# Substitutions in a nanobody against a carboxypeptidase regulatory-like domain-containing protein

The target is a carboxypeptidase regulatory-like domain-containing protein from Pseudomonadota.

Target sequence: MRFPHVSALAGLVTLCAAGMAEAHYPICECHMVEGDTVQCTGGFSDGSKAPGVVLDVIAYDEQVLVKGRLGPDSTLSFPRPAQDFYVLFDAGPGHTVEIEHTAIK

Starting nanobody, numbered sequentially along the chain: QVQLQESGGGLVQAGGSLRLSCAASGNIENIFRMGWYRQAPGKERELVAGITRRGYTNYADSVKGRFTISRDNAKNTVYLQMNSLKPEDTAVYYCAVRSRGSTGNRGSERYWGQGTQVTVSS

Backbone model:
Amino acid sequence: MRFPHVSALAGLVTLCAAGMAEAHYPICECHMVEGDTVQCTGGFSDGSKAPGVVLDVIAYDEQVLVKGRLGPDSTLSFPRPAQDFYVLFDAGPGHTVEIEHTAIK
Amino acid sequence: QVQLQESGGGLVQAGGSLRLSCAASGNIENIFRMGWYRQAPGKERELVAGITRRGYTNYADSVKGRFTISRDNAKNTVYLQMNSLKPEDTAVYYCAVRSRGSTGNRGSERYWGQGTQVTVSS
């Protein structure tokens, strides 16, 4: 008797480990659209959306240029600031993303 | 809620170097952009350098090529390496950070250190 399928235990452990390796974390992407406008889209690594989540646009001198929230489609658009800035997506403690204006194309 | 402790200021000859440090403590889970500002007597406070949590930096034109900002996110500490110092760099240097606001507040807040004197003599 050389075929103990009970050894399929290793497969089960692997599946559990794979699930843990896909830790839930915030994702935010911003890019240029027509009209010199930045469009940001927020969400999470598991594919869930982030409607209503804080999205602030902050100049490098720390002036708040846009104090915003993502819409029902998990997006927010704003005119591209002339000054250097970063975008702060804030879905809660430990769930924040910073995006530099230089990454927004 | 966030406390900032600056160190490393002092008196130095022109052409010399100093390294400033600023350690953040308290509600430090969400420290975002950290930066250094300076104010000379009779002048407005100005940004010297800033660094985001991801490590993107910016510098005032007057210090580009001479100053380097860096941070250690595990220690929530920001550094300013100041090389080729000039008498016009004489000022009080302030650390500043942006952090999430306290419980119940939306958005983020700025916190300032008490400042450290840098004096560059000829």
């Amino acid at each position: 008797m050389r075929f103990p399928h009970v050894s399929a235990l290793a497969g089960l452990v692997t599946l559990c480990a794979a699930g843990m390796a896909e830790a839930h974390y915030p994702i935010c992407e911003c890019h240029m659209v027509e009209g010199d406008t930045v469009q940001c889209t927020g969400g999470f690594s598991d594919g869930s959306k982030a409607p209503g989540v804080v999205l602030d646009v902050i100049a490098y001198d720390e002036q708040v240029l846009v104090k915003g929230r993502l819409g029902p489609d998990s997006t927010l658009s704003f005119p591209r600031p002339a000054q250097d800035f970063y975008v702060l997506f804030d879905a809660g403690p430990g769930h924040t993303v910073e995006i530099e204006h230089t990454a927004i194309k | 809620q966030v406390q900032l402790q600056e160190s490393g200021g002092g008196l130095v000859q022109a052409g010399g170097s100093l390294r400033l440090s600023c350690a953040a403590s308290g509600n430090i889970e969400n420290i975002f952009r950290m930066g250094w500002y300076r104010q000379a007597p009779g002048k407005e406070r100005e940004l010297v350098a800033g660094i985001t949590r991801r490590g993107y930096t910016n510098y005032a034109d007057s210090v580009k090529g001479r100053f380097t900002i860096s941070r250690d996110n595990a220690k929530n500490t920001v550094y300013l390496q100041m090389n080729s110092l000039k008498p016009e760099d004489t000022a009080v240097y302030y650390c500043a950070v942006r952090s999430r606001g306290s419980t119940g507040n939306r958005g983020s807040e700025r916190y300032w250190g008490q400042g450290t004197q840098v004096t560059v003599s000829s």

All structures and binding outcomes here come from computation, not measurement.

1. With F32->H, G107->Y and R110->K, the first candidate ranks lower than the starting design, which remains the reference. H32 hydrogen-bonds to target T96 and E98 but gives up phenylalanine's hydrophobic contact with L88. Y107 settles against target L88, D90 and T96, while K110 lacks arginine's hydrogen bond to the target D61 backbone. Binder R53 also loses its bond to target T96, and the gains apparently fail to cover the losses.

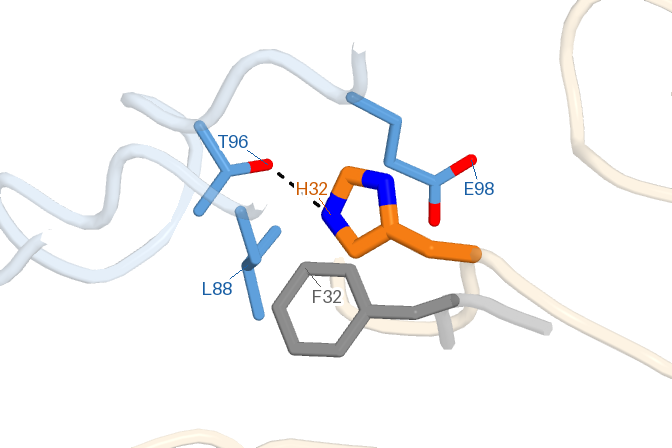
F32->H beside target L88, T96 and E98, with the old side chain gray, the new one orange and target residues blue. The close-ups each come from a single predicted structure, whose polar contacts are dashed; the text follows the consensus of the predictions, so the two can differ.

2. Combining F32->Y, R33->D, R53->L and R54->D makes predicted binding much weaker. The candidate cannot be placed reliably on the target, so its contacts are unknown. In the reference, R33 forms a salt bridge with target E62 and R53 hydrogen-bonds to target T96. Removing arginines and adding aspartates plausibly suits this acidic surface poorly.

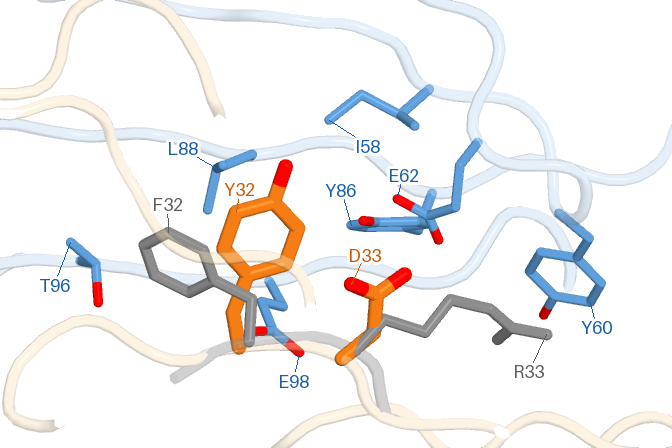
R33->D and F32->Y laid onto the reference pose, near target Y60, E62, Y86, L88 and E98.

3. T52->H alone ranks far lower, with no dependable binding pose. The reference's threonine, in CDR2, sits against target E100 and hydrogen-bonds to it. A bulkier imidazole ring may not fit that space.

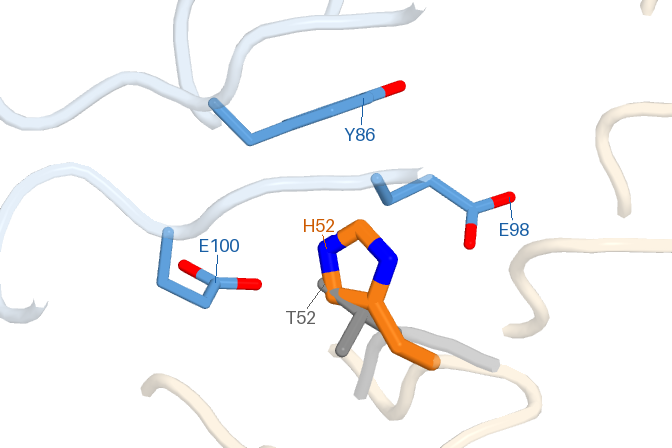
T52->H with target Y86, E98 and E100.

4. The modelled interface deteriorates sharply with F32->A, R54->Y, Y56->F and R98->M, and the binder's placement becomes uncertain. Alanine removes the ring that covers target L88, T96 and E98, while methionine cannot reproduce R98's salt bridge to target E62. Either loss could matter, but this candidate does not separate them from the other substitutions.

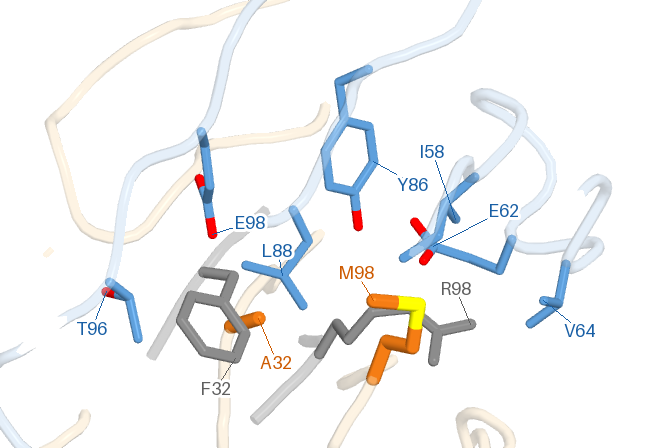
R98->M and F32->A with target I58, E62, L88, T96 and E98.

5. S102->Y leaves predicted binding essentially unchanged. Neither side chain at this CDR3 position makes lasting contact with the target, so the added aromatic surface seems to go unused. The reference keeps serine.

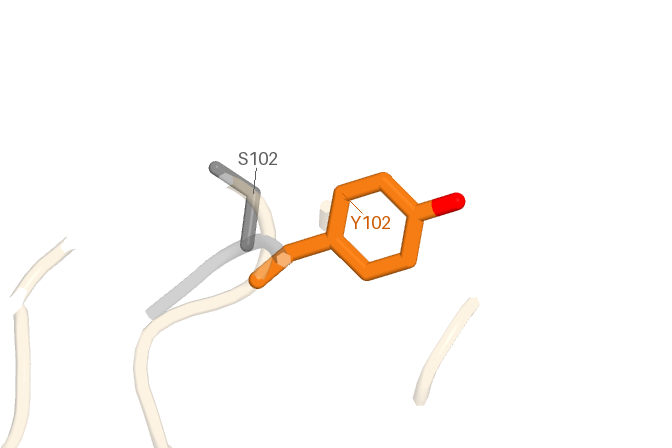
S102->Y, with no target residue near enough to draw.

6. A candidate carrying E29->H ranks about level with the reference and is not adopted. Removing a negative charge might seem useful against an acidic target, but neither residue at this CDR1 position engages it consistently.

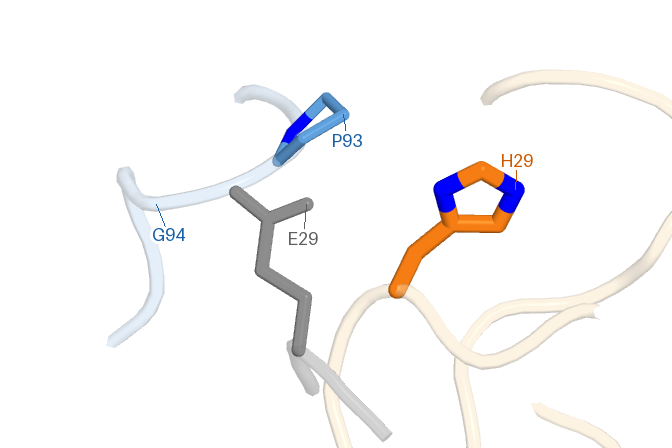
E29->H with target P93 and G94.

7. With N30->D, Y56->H and R98->D, the modelled interaction gets much weaker. No trustworthy pose emerges. In the reference, R98 lies against target I58 and engages both the backbone and carboxylate of E62. Aspartate is shorter and would probably turn that attraction into repulsion, although the other substitutions may contribute.

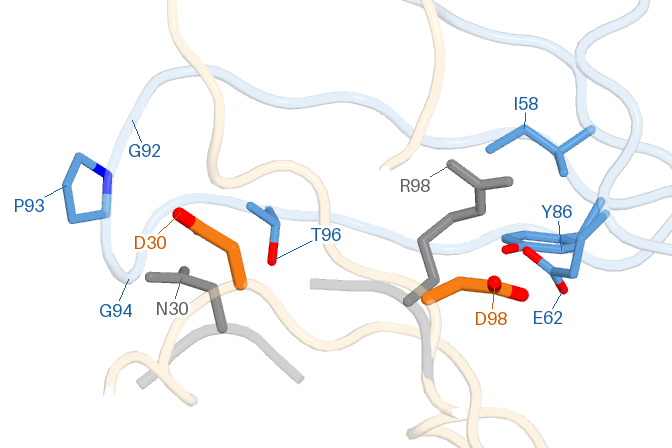
R98->D and N30->D laid onto the reference pose, near target I58, E62, P93 and G94.

8. Together, E29->I, I31->Y, R53->G and Y56->Q rank lower. I29 finds target P93, while Y31 makes no stable contact. G53 bonds through its backbone to target E98 but loses arginine's bond to T96, and Q56 gives up tyrosine's contact with target E100. Binder T52 also loses its hydrogen bond to that glutamate, so a looser hold by CDR2 may explain the decline.

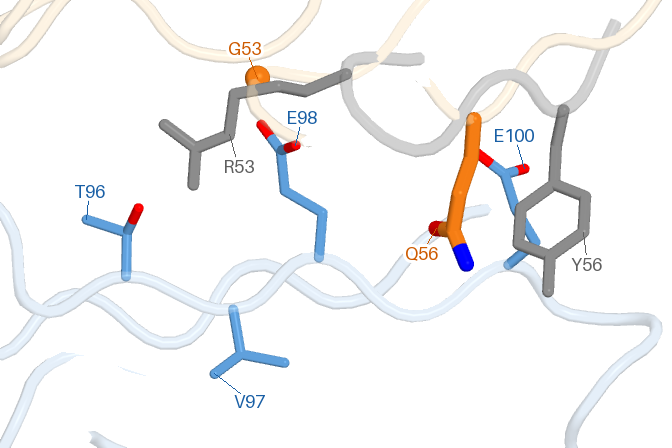
R53->G and Y56->Q with target T96, V97, E98 and E100.

9. Predicted binding is weaker after E29->D, T52->N, R53->N and R98->N. N52 preserves the hydrogen bond to target E100, but N53 only grazes target E98, and D29 stays disengaged. N98 loses arginine's contacts with target I58 and E62, while binder R33 moves its salt bridge from target E62 to E100. Leaving E62 without these charged partners is a likely cost.

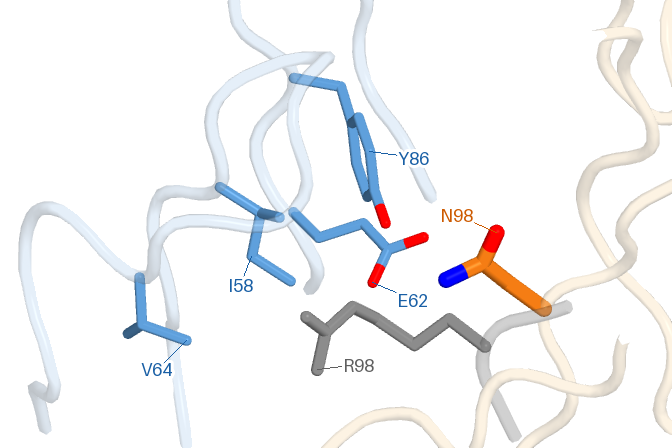
R98->N with target I58, E62, V64 and Y86.

10. R53->S, G107->R and R110->L improve the modelled interface, and this candidate becomes the reference. Where glycine hardly reaches the target, R107 in CDR3 forms a salt bridge with target D56 and rests against V54 and K67, despite the nearby positive charges of K67 and R69. S53 trades a bond to target T96 for backbone and side-chain hydrogen bonds to E98. L110 keeps contact with target E62 but loses the bond to the D61 backbone. The new polar contacts probably outweigh these losses, though no single substitution can be credited.

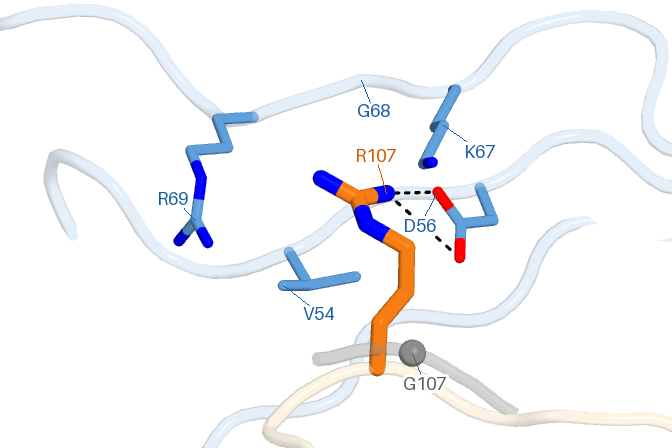
G107->R with target V54, D56, K67, G68 and R69.

11. Adding T52->S makes predicted binding stronger, and the substitution is carried forward. By now threonine only brushes target E98 and E100, as does serine, so the local contacts do not explain the gain. Binder R33 switches its salt bridge from target E62 to E100, a rearrangement that the smaller side chain may permit.

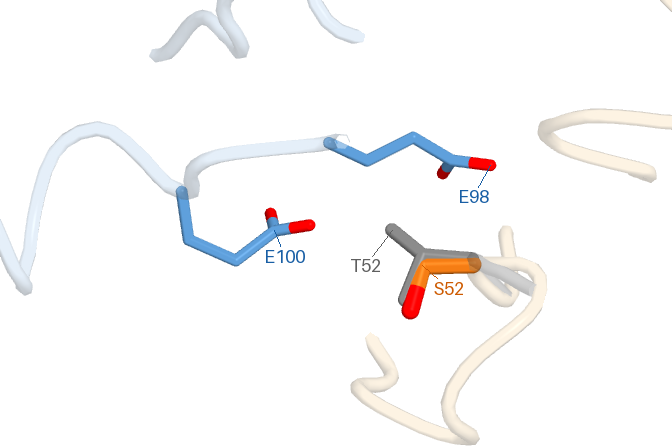
T52->S with target E98 and E100.

12. The CDR1 substitutions N30->I, I31->H, F32->L and R33->H rank far below the updated reference. Neither I30 nor H31 holds a contact with the target. L32 retains target L88 and T96 but loses E98. H33 still meets target Y86, yet lacks arginine's contact with Y60 and salt bridge to E100, plausibly because histidine is shorter and mostly uncharged.

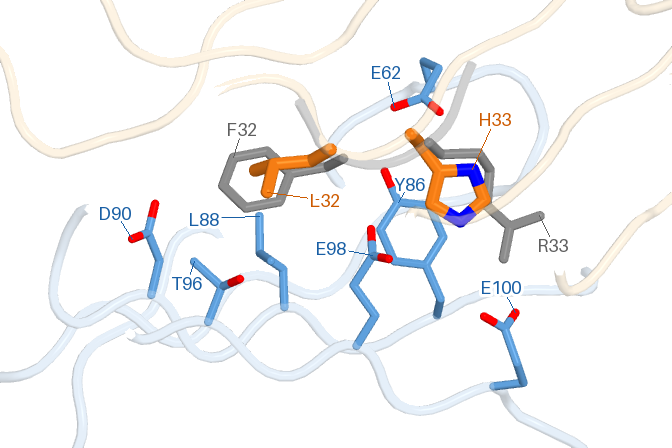
R33->H and F32->L with target Y86, L88, T96, E98 and E100.

13. The modelled interaction gets stronger with E29->Y, F32->I, N58->H and G101->D, all of which enter the reference. Y29 and H58 keep their predecessors' contacts with target P93 and Y60, respectively. I32 holds target L88 and E98 but releases T96, and D101 has no stable partner. These direct contacts explain little. The benefit may lie elsewhere: binder N30 and R100 now meet target P93, and binder R33 adds a salt bridge to target E98 while leaving Y60.

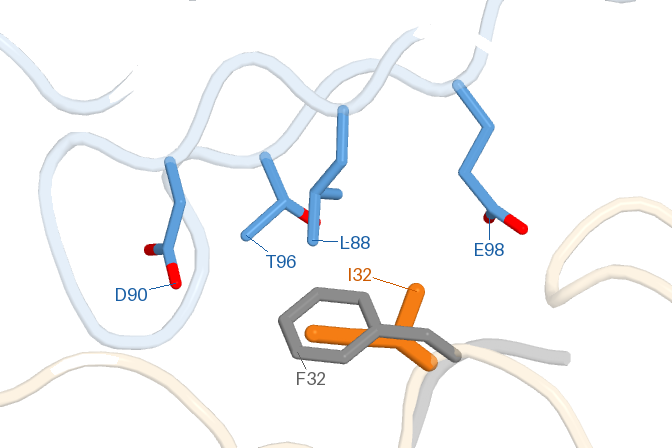
F32->I with target L88, D90, T96 and E98.

14. Introducing S53->W, R107->Q and L110->Y makes the modelled interface deteriorate greatly. Bulky W53 loses serine's hydrogen bonds to target E98. Q107 hydrogen-bonds to target K67 but forfeits the D56 salt bridge and a bond to the G68 backbone. Y110 touches target E62 as leucine does, which points to binder positions 53 and 107 as the likelier causes.

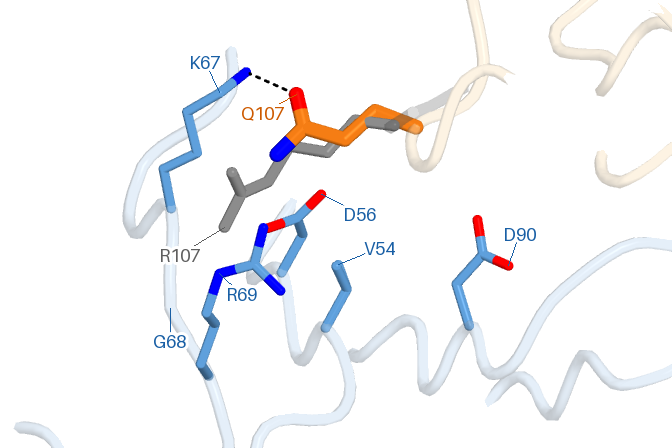
R107->Q with target V54, D56, K67, G68 and R69.

15. On its own, R98->G ranks far lower. Glycine loses the contact with target I58, along with the salt bridge and backbone hydrogen bond to E62. The binder shifts, separating its I32 from target L88 and breaking the bridge from its R33 to target E98. New contacts, including a salt bridge from binder R100 to target D56, do not compensate. R98 appears to hold the wider interface in position.

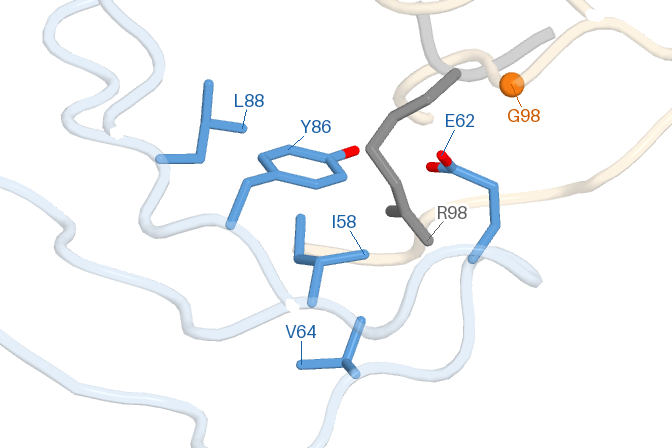
R98->G with target I58, E62, V64, Y86 and L88.

16. Predicted binding is much weaker with the single substitution R33->F. Phenylalanine touches target E62, but it loses Y86 and cannot form arginine's salt bridges to E98 and E100. Binder framework residues Y37 and L47 also lose contact with target D61 and Y60, respectively. Hydrophobic bulk seems a poor replacement for a long, positive side chain among these glutamates.

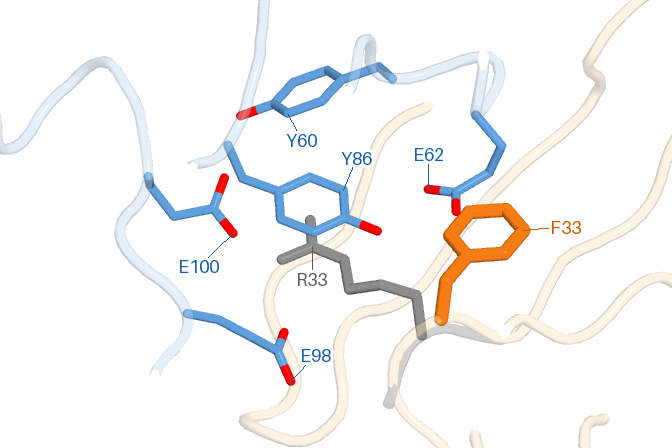
R33->F with target Y60, E62, Y86, E98 and E100.

17. With Y29->F, R98->D and R107->Y, the modelled interaction weakens greatly. F29 only skims target P93, D98 puts a negative charge beside target E62, and Y107 has no persistent contact. The pose moves, costing binder S53 its backbone bond to target E98 and redirecting binder R100 from target D90 to D56. Charge repulsion and the missing arginine salt bridges are the likely reasons.

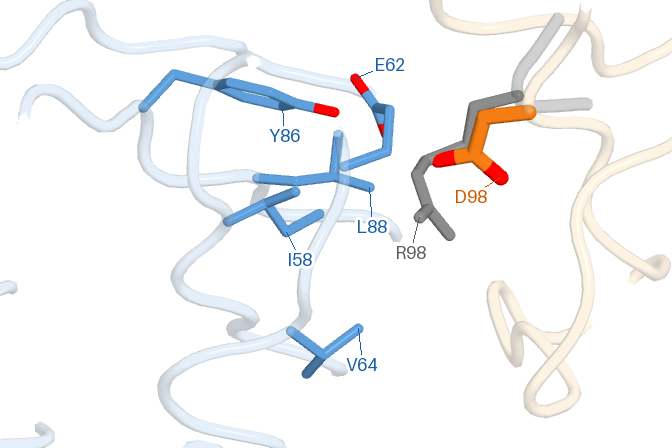
R98->D with target I58, E62, V64, Y86 and L88.

The best design overall is candidate 13, which ranks far above the start and has a confidently predicted interface. It carries E29->Y, F32->I, T52->S, R53->S, N58->H, G101->D, G107->R and R110->L.

Final sequence: QVQLQESGGGLVQAGGSLRLSCAASGNIYNIIRMGWYRQAPGKERELVAGISSRGYTHYADSVKGRFTISRDNAKNTVYLQMNSLKPEDTAVYYCAVRSRDSTGNRRSELYWGQGTQVTVSS

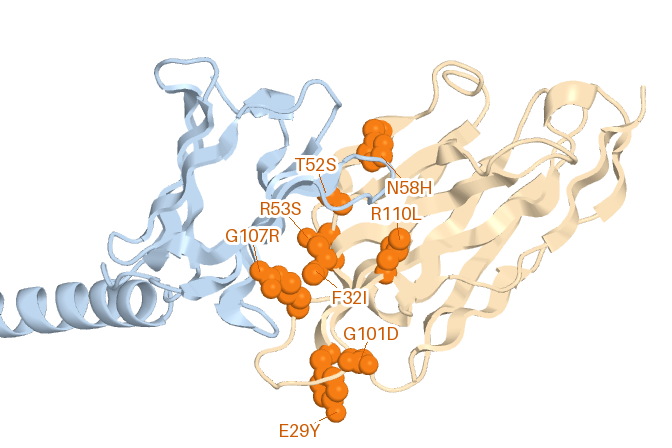
The final complex, with the target pale blue, the binder pale orange and side chains that differ from the start as orange spheres.

The predictions favor a binder that meets this target's acidic residues with well-placed arginines. The clearest cases, each tested by a single substitution, are R33 against target E98 and E100, and R98 against target E62. Binder R100 pairs with target D90 and binder R107 with target D56, although R100 is never substituted and position 107 changes only alongside others. Placement seems to matter more than total charge, since the best design does without the arginines at 53 and 110.

Around these salt bridges, the models favor small polar residues in CDR2: serine at 52, and serine at 53 to hydrogen-bond with target E98. A hydrophobic side chain at binder position 32 covers target L88, while binder L47, Y56 and H58 surround target Y60, and binder Y29 and N30 meet target P93.

The predictions argue against removing or reversing the charge at binder positions 33 and 98, against histidine at 52, and probably against tryptophan at 53. Changing a side chain that does not reach the target, as at 102, brings no predicted gain on its own.